Target, a DivIVA domain-containing protein from Micromonosporaceae: MAEAFMIALRGYDMAQVDALLQQADDALASGSETLRSTARRAIQDAQFRQRLRGYARYQVDQALRDRLQKLT

Starting design, an 84-residue minibinder: SSIEQRILRGFEAGKEEVYYAFAEALGEVSPEKARELRALLERTRGMSREDRLAEIEAFIDEVVDGMSDEEFDRFLARLMELYQ

Here is the predicted structure of the unmutated complex.
């Protein structure tokens, strides 16, 4: 992950976002259809807790859309 | 925005007036939570800056997590008015 997300007033929980992106990136690197399917569902169902200080939501949403496209 | 970043920096620095601005702004969404935050601000005055920030941020995180987008927008608008 080369691009760092901005920290915003009311953003997504950083640990939850990091974990999901790691899962997606691991699935992409693995070549496993089981892992890819699991990661796709996790992204589609994702609901992050929101924090006073968290990752900018629009940036995370875009990053997840990009991952979902690659996983499809 | 730059004003949001300045608010965040003031909050992180532990500025008393910023904490109370958060409490005033919270009143736009929940008078109960605003009252609880003011009480927390008063009982934490003797704590170190770092320990106080941790207490206050944990409280605000819980409230923010429960807000709708509309509620947060009202909260933020009031906060920006107070901050200028």
């Amino acid at each position: 992950m080369a691009e760092a997300f901005m920290i915003a007033l009311r953003g997504y929980d950083m640990a939850q976002v990091d974990a999901l992106l790691q899962q997606a990136d691991d699935a992409l690197a693995s070549g496993s259809e089981t892992l890819r399917s699991t990661a796709r569902r996790a992204i589609q169902d994702a609901q992050f807790r929101q924090r006073l200080r968290g990752y900018a939501r629009y940036q995370v949403d875009q990053a997840l859309r990009d991952r979902l496209q690659k996983l499809t | 925005s730059s004003i949001e970043q300045r608010i965040l920096r003031g909050f992180e620095a532990g500025k008393e007036e910023v904490y109370y601005a958060f409490a005033e702004a919270l009143g736009e969404v929940s008078p109960e939570k605003a009252r609880e935050l003011r009480a927390l601000l008063e009982r934490t005055r003797g704590m170190s800056r770092e320990d106080r920030l941790a207490e206050i941020e944990a409280f605000i995180d819980e409230v923010v997590d429960g807000m709708s987008d509309e509620e947060f927008d009202r909260f933020l608008a009031r906060l920006m008015e107070l901050y200028q």

The site comprised two stretches of target strand and loop, M6 to R10 and R49 to R53, together with R57 in a helix. It presented the hydrophobic side chains of L9 and L52 among positively charged arginines. The binder met it with helices 1, 2, 4 and 5 and the loop before helix 5. All structures here, and every gain, loss or lack of change in binding, were estimated by computation rather than measured.

## Trial 1: D61W

With D61W in helix 4, the binder's engagement with the target was predicted to be severely impaired. In the starting design, which was the first incumbent, D61 lay against target R51 and hydrogen-bonded to the backbone of target L52. The variant could not be placed reliably on the target, suggesting that a bulky ring was a poor substitute for a small hydrogen-bond acceptor.

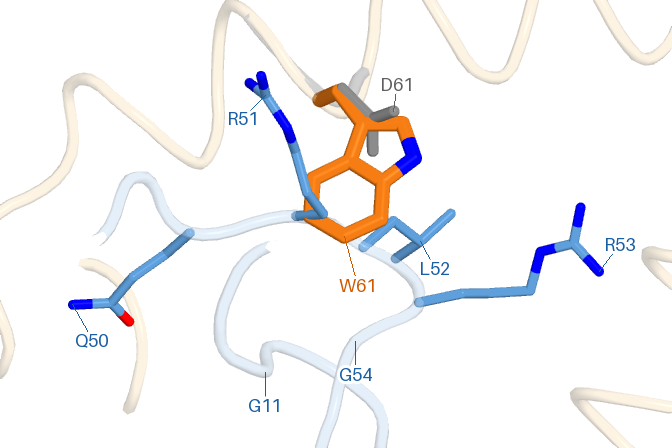
D61W laid onto the earlier design's pose near target R51, L52 and R53, with the old side chain gray, the new one orange and target residues blue. Only one of the repeated predictions is pictured each time, with dashes for its possible hydrogen bonds; the description keeps to bonds found in a majority of the models.

## Trial 2: D69A

Relative to the incumbent, D69A seemed to disfavor complex formation in the model. D69, in helix 5, had formed salt bridges with target R10 and R57, whereas alanine only grazed R10. Binder E57 gained contact with target R53, but this apparently did not offset the missing polar interactions.

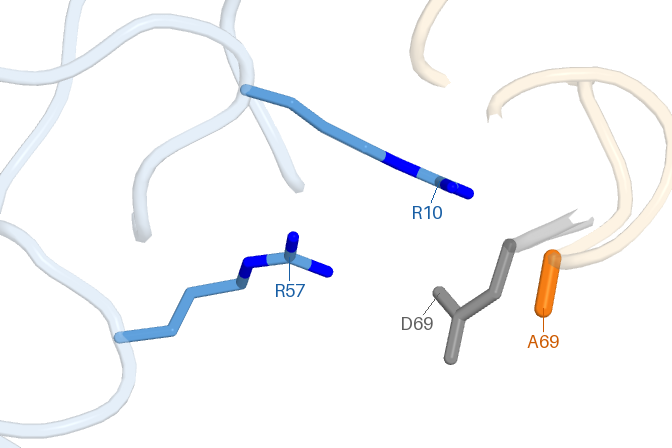
D69A beside target R10 and R57.

## Trial 3: S68D

There was reason to expect that S68D made binding neither stronger nor weaker. Serine and aspartate alike only brushed target R10 from this loop position, so the added charge found no firm partner. Binder D69 lost its salt bridge to target R57 at no evident cost, and the incumbent stayed.

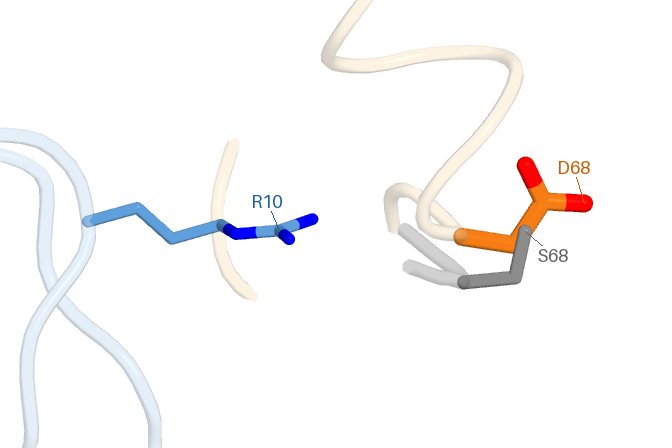
S68D beside target R10.

## Trial 4: D61E

D61E was expected to impair engagement with the target. Glutamate kept the charge, but no dependable pose emerged to show whether the contacts with target R51 and the L52 backbone survived. The extra methylene may have carried the carboxylate beyond its hydrogen-bonding position.

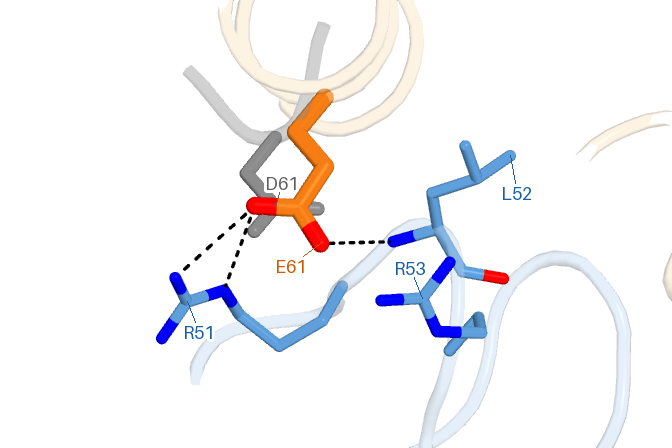
D61E with target R51, L52 and R53.

## Trial 5: S68A

Compared with the incumbent, S68A appeared to leave predicted complex formation unaffected, and it was not kept. Alanine made the same glancing contact with target R10 as serine. Taken with S68D, this suggested that the serine hydroxyl contributed little.

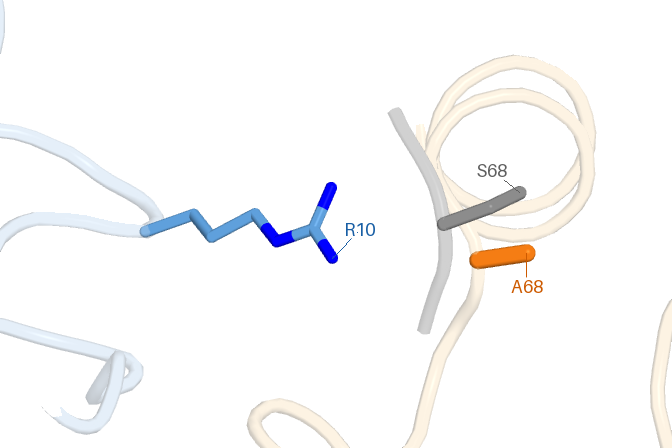
S68A beside target R10.

## Trial 6: F72Q

Weaker binding was predicted for F72Q in helix 5. The phenyl ring had rested on target L9 and R10. Glutamine stayed against R10 and hydrogen-bonded to it, but no longer covered L9.

Binder D65 also lost its packing on target R49 and its hydrogen bond to the Q50 backbone, and the backbone of binder M67 released target R10, while binder E4 gained contacts with target A8 and L9. The ring probably both buried the leucine and steadied neighboring interactions.

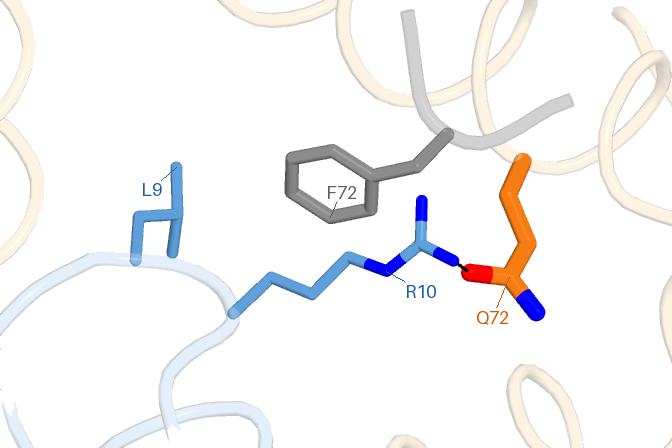
F72Q with target L9 and R10.

## Trial 7: D61I

A binder carrying D61I was predicted to engage the target far less well. Isoleucine's side chain cannot reproduce aspartate's hydrogen bond to the backbone of target L52, and the variant had no trustworthy pose. A branched hydrocarbon here would plausibly leave that backbone without a polar partner.

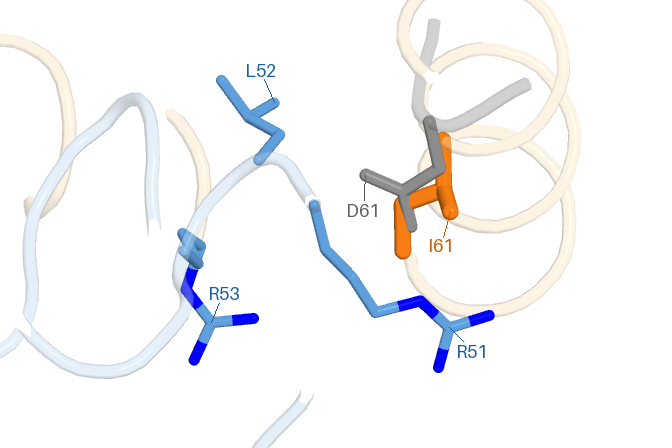
D61I with target R51, L52 and R53.

## Trial 8: D69N

Against the incumbent, D69N seemed to leave modelled complex formation about the same, and it was not adopted. The salt bridges to target R10 and R57 gave way to a hydrogen bond with R10. Since alanine had fared worse, a polar contact with R10 probably mattered more than the charge itself.

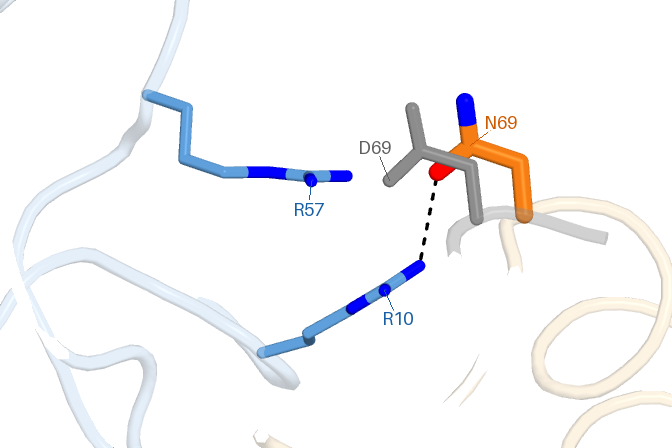
D69N beside target R10 and R57.

## Trial 9: D61A

There was reason to expect weaker binding from D61A. Alanine kept neither the contact with target R51 nor the bond to the L52 backbone, and binder F11, E62 and D65 lost interactions with target L52, R49 and Q50, respectively. New contacts from binder E4 and L76 to target L9, and from binder D73 to target R10, apparently could not make up for the looser hold on the other stretch.

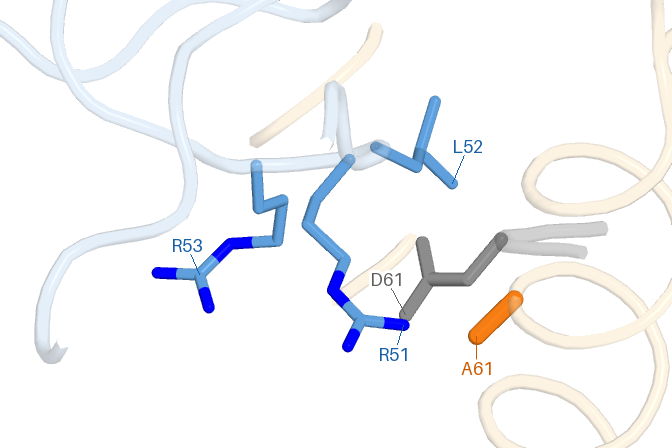
D61A with target R51, L52 and R53.

## Trial 10: I60L

With I60L in helix 4, engagement was predicted to be greatly enhanced. Both isomers sat against target L52, but with leucine present, binder V64 also reached L52 and the backbone of binder S68 hydrogen-bonded to target R10. Leucine branches farther from the backbone and suits helices better, which may have let helix 4 seat more snugly. This variant became the incumbent.

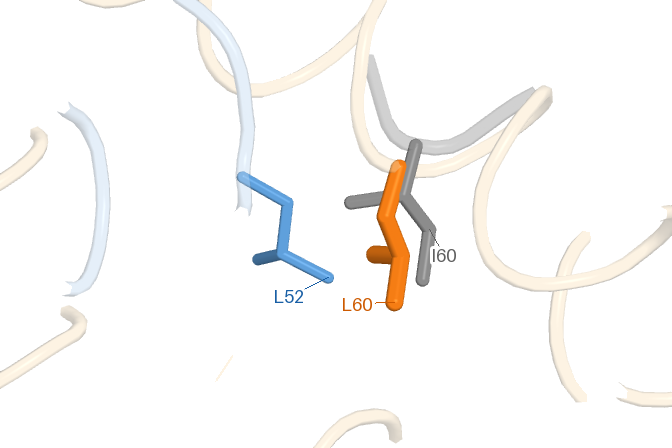
I60L beside target L52.

## Trial 11: D65Y

Relative to the new incumbent, D65Y was computed to disfavor complex formation. Tyrosine still leaned on target R49 from helix 4, but lacked aspartate's salt bridge to it and its hydrogen bond to the target Q50 backbone. Target R51 traded a salt bridge with binder E62 for one with D61, and binder V64 came away from target R51 and L52. Packing alone seemed unable to replace the carboxylate.

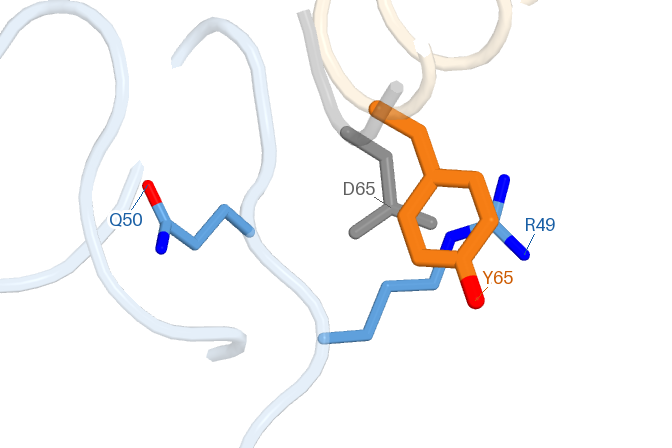
D65Y with target R49 and Q50.

## Trial 12: V64A

Much weaker binding was expected from V64A. This helix 4 valine had touched target R10, R51 and L52, spanning both stretches of the site, whereas alanine made no lasting contact. Binder E62 lost its salt bridges and D65 its packing on target R49, although helix 1 gained some contacts. The smaller side chain probably left a gap in the middle of the interface.

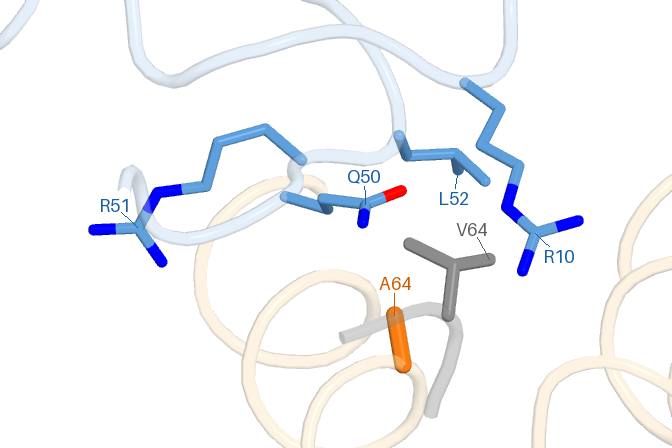
V64A among target R10, Q50, R51 and L52.

## Trial 13: E4Y

Taking on E4Y in helix 1 was predicted to impair the binder's engagement. Glutamate had lain along target L9 and hydrogen-bonded to its backbone, while tyrosine found no stable partner. Binder S68 and D69 lost links to target R10 and R57, as binder V64 and E57 gained links to target R10 and R53. The strand's backbone seemed better served by a flexible acceptor than by a ring.

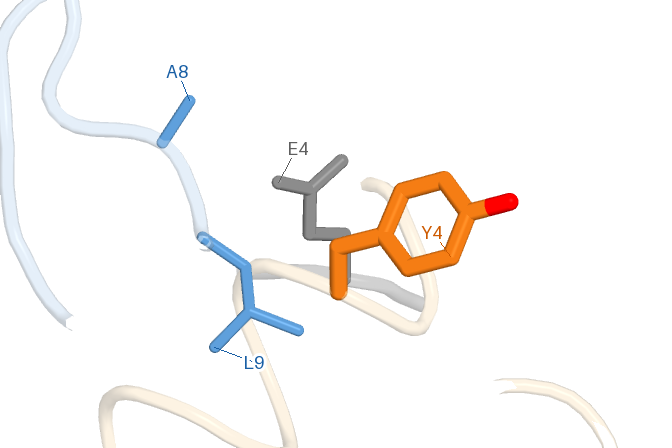
E4Y with target A8 and L9.

## Trial 14: E57W

Compared with the incumbent, E57W in helix 4 left predicted complex formation essentially unaffected. A salt bridge to target R53 was exchanged for packing against L52 and R53, and binder E12, E62 and S68 gave up contacts with target arginines. An indole can lie against both leucine and arginine, which may have balanced the losses. The replacement was not carried forward.

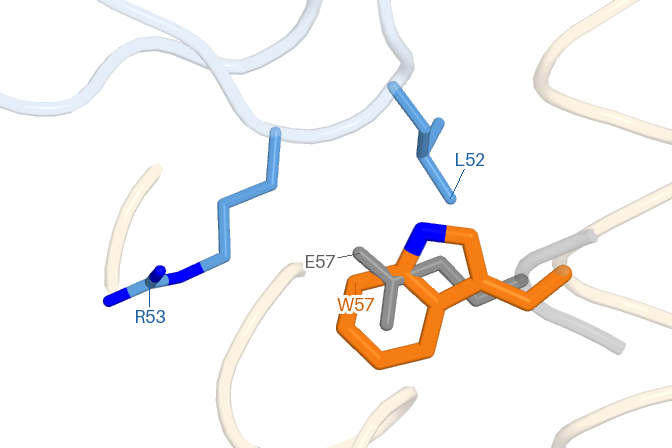
E57W with target L52 and R53.

## Trial 15: Y19P

There was reason to expect that Y19P in helix 2 made binding stronger. Neither residue was in steady contact with the target, so direct contacts did not explain the result. Elsewhere, binder E4 reached target A8, binder F11 reached target R53, and a backbone hydrogen bond to target R10 passed from binder S68 to V64. Proline restricts the backbone and may have adjusted how the helices sat. The incumbent now carried I60L/Y19P.

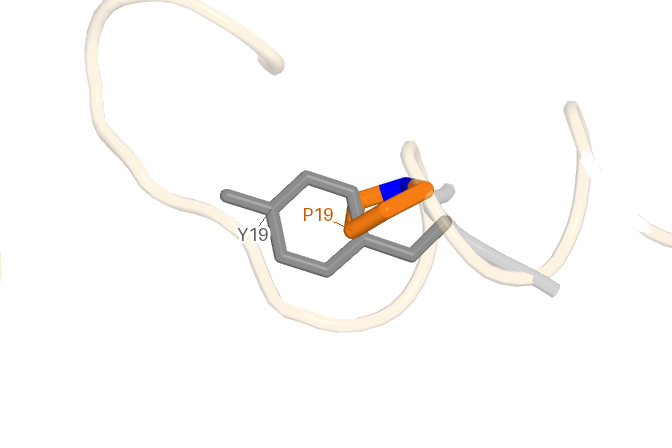
Y19P, with no target residue close enough to be drawn.

## Trial 16: V64E

With V64E, engagement was predicted to be heavily impaired. Glutamate formed a salt bridge with target R51 and both touched L52 and bonded to its backbone, but valine's contacts with target R10 disappeared and the pose shifted. Despite new contacts from binder I7, L8 and D61, binder E4 and Q5 lost their hydrogen bonds to the target strand. Accommodating a charge here apparently pulled the wider interface out of register.

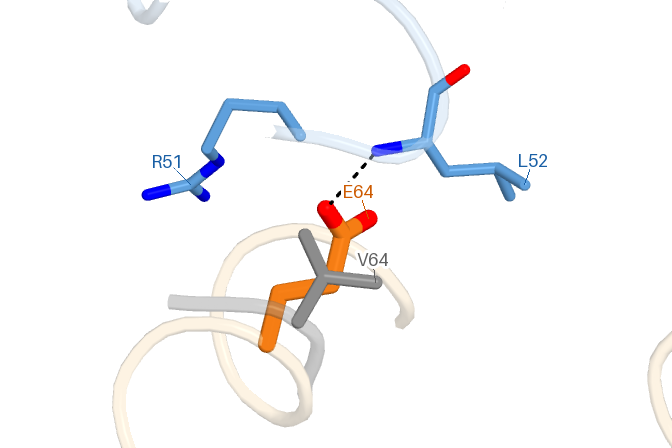
V64E with target R51 and L52, the old binder laid onto the new pose.

## Trial 17: M80F

Relative to the incumbent, M80F in helix 5 seemed to leave computed complex formation unchanged. Neither side chain engaged the target consistently, which probably explained the tolerance. Binder L8 took over from F11 against target R53, and binder E62 lost its salt bridge to target R51. Methionine was retained.

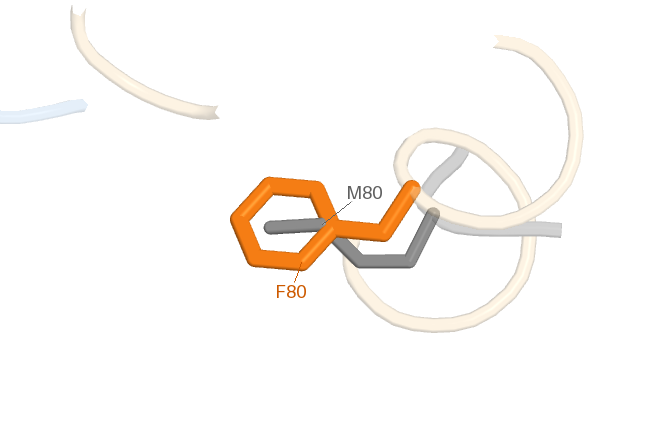
M80F, with no target residue near enough to be shown.

## Trial 18: D61Y

Far weaker binding was predicted for D61Y. Tyrosine lay against target R49 and R51 and hydrogen-bonded to target D13, but aspartate's bond to the L52 backbone was gone. Binder E4 and F22 also lost packing on target A8 and L9, while binder L8 gained it on target R53. As with the other replacements here, the likely lesson was that a short acceptor fitted this backbone site best.

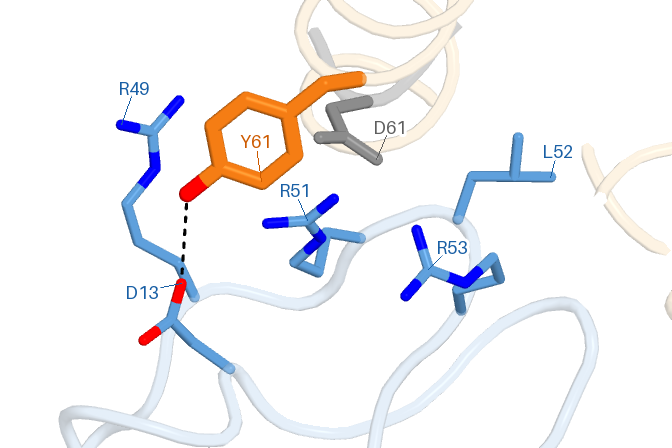
D61Y among target D13, R49, R51, L52 and R53.

## Trial 19: F22W

A binder with F22W in helix 2 was expected to engage the target less well. Tryptophan touched target L9 and L52 just as phenylalanine had, but binder E4 lost its contact with target A8 and its bond to the L9 backbone, and binder F11 left target R53. The larger ring may have nudged helix 1 out of place. The incumbent stood.

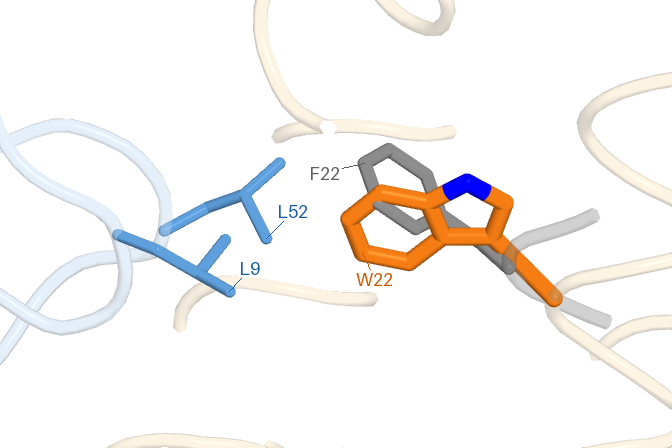
F22W with target L9 and L52.

## The final design and the target's preferences

The best design overall was I60L/Y19P, which had a confidently modelled interface and was predicted to bind far better than the start.

Final sequence: SSIEQRILRGFEAGKEEVPYAFAEALGEVSPEKARELRALLERTRGMSREDRLAEIEAFLDEVVDGMSDEEFDRFLARLMELYQ

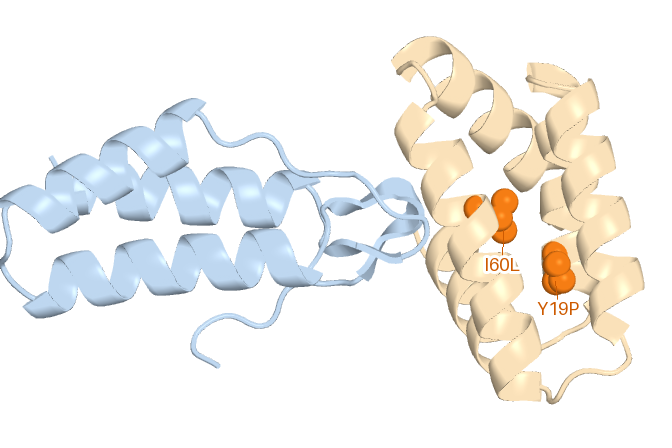
The whole final complex, with the target pale blue, the binder pale orange and the side chains that differ from the start as orange spheres.

The predictions favored a closely fitted hydrophobic patch over target L9 and L52, with leucine at binder position 60, valine at 64 and phenylalanine at 22 and 72. Around it, they favored acidic side chains that could accept hydrogen bonds from the target backbone: above all D61, then E4 and D65, the last also pairing with target R49. Binder position 69 did best with a polar partner for target R10, either aspartate or asparagine. Binder Q5, L8, F11, E12, E62 and M67 also contacted the target but were not varied.

Proline was favored at binder position 19, apparently indirectly, and positions 57, 68 and 80 tolerated the replacements tried. The predictions argued against every tested substitute for D61, against shrinking or charging V64, and against tyrosine at 4 or 65, tryptophan at 22, alanine at 69 and glutamine at 72. Although the site was rich in arginine, added negative charge brought no predicted gain at either position tried, and side-chain shape and backbone hydrogen bonding appeared to count for more.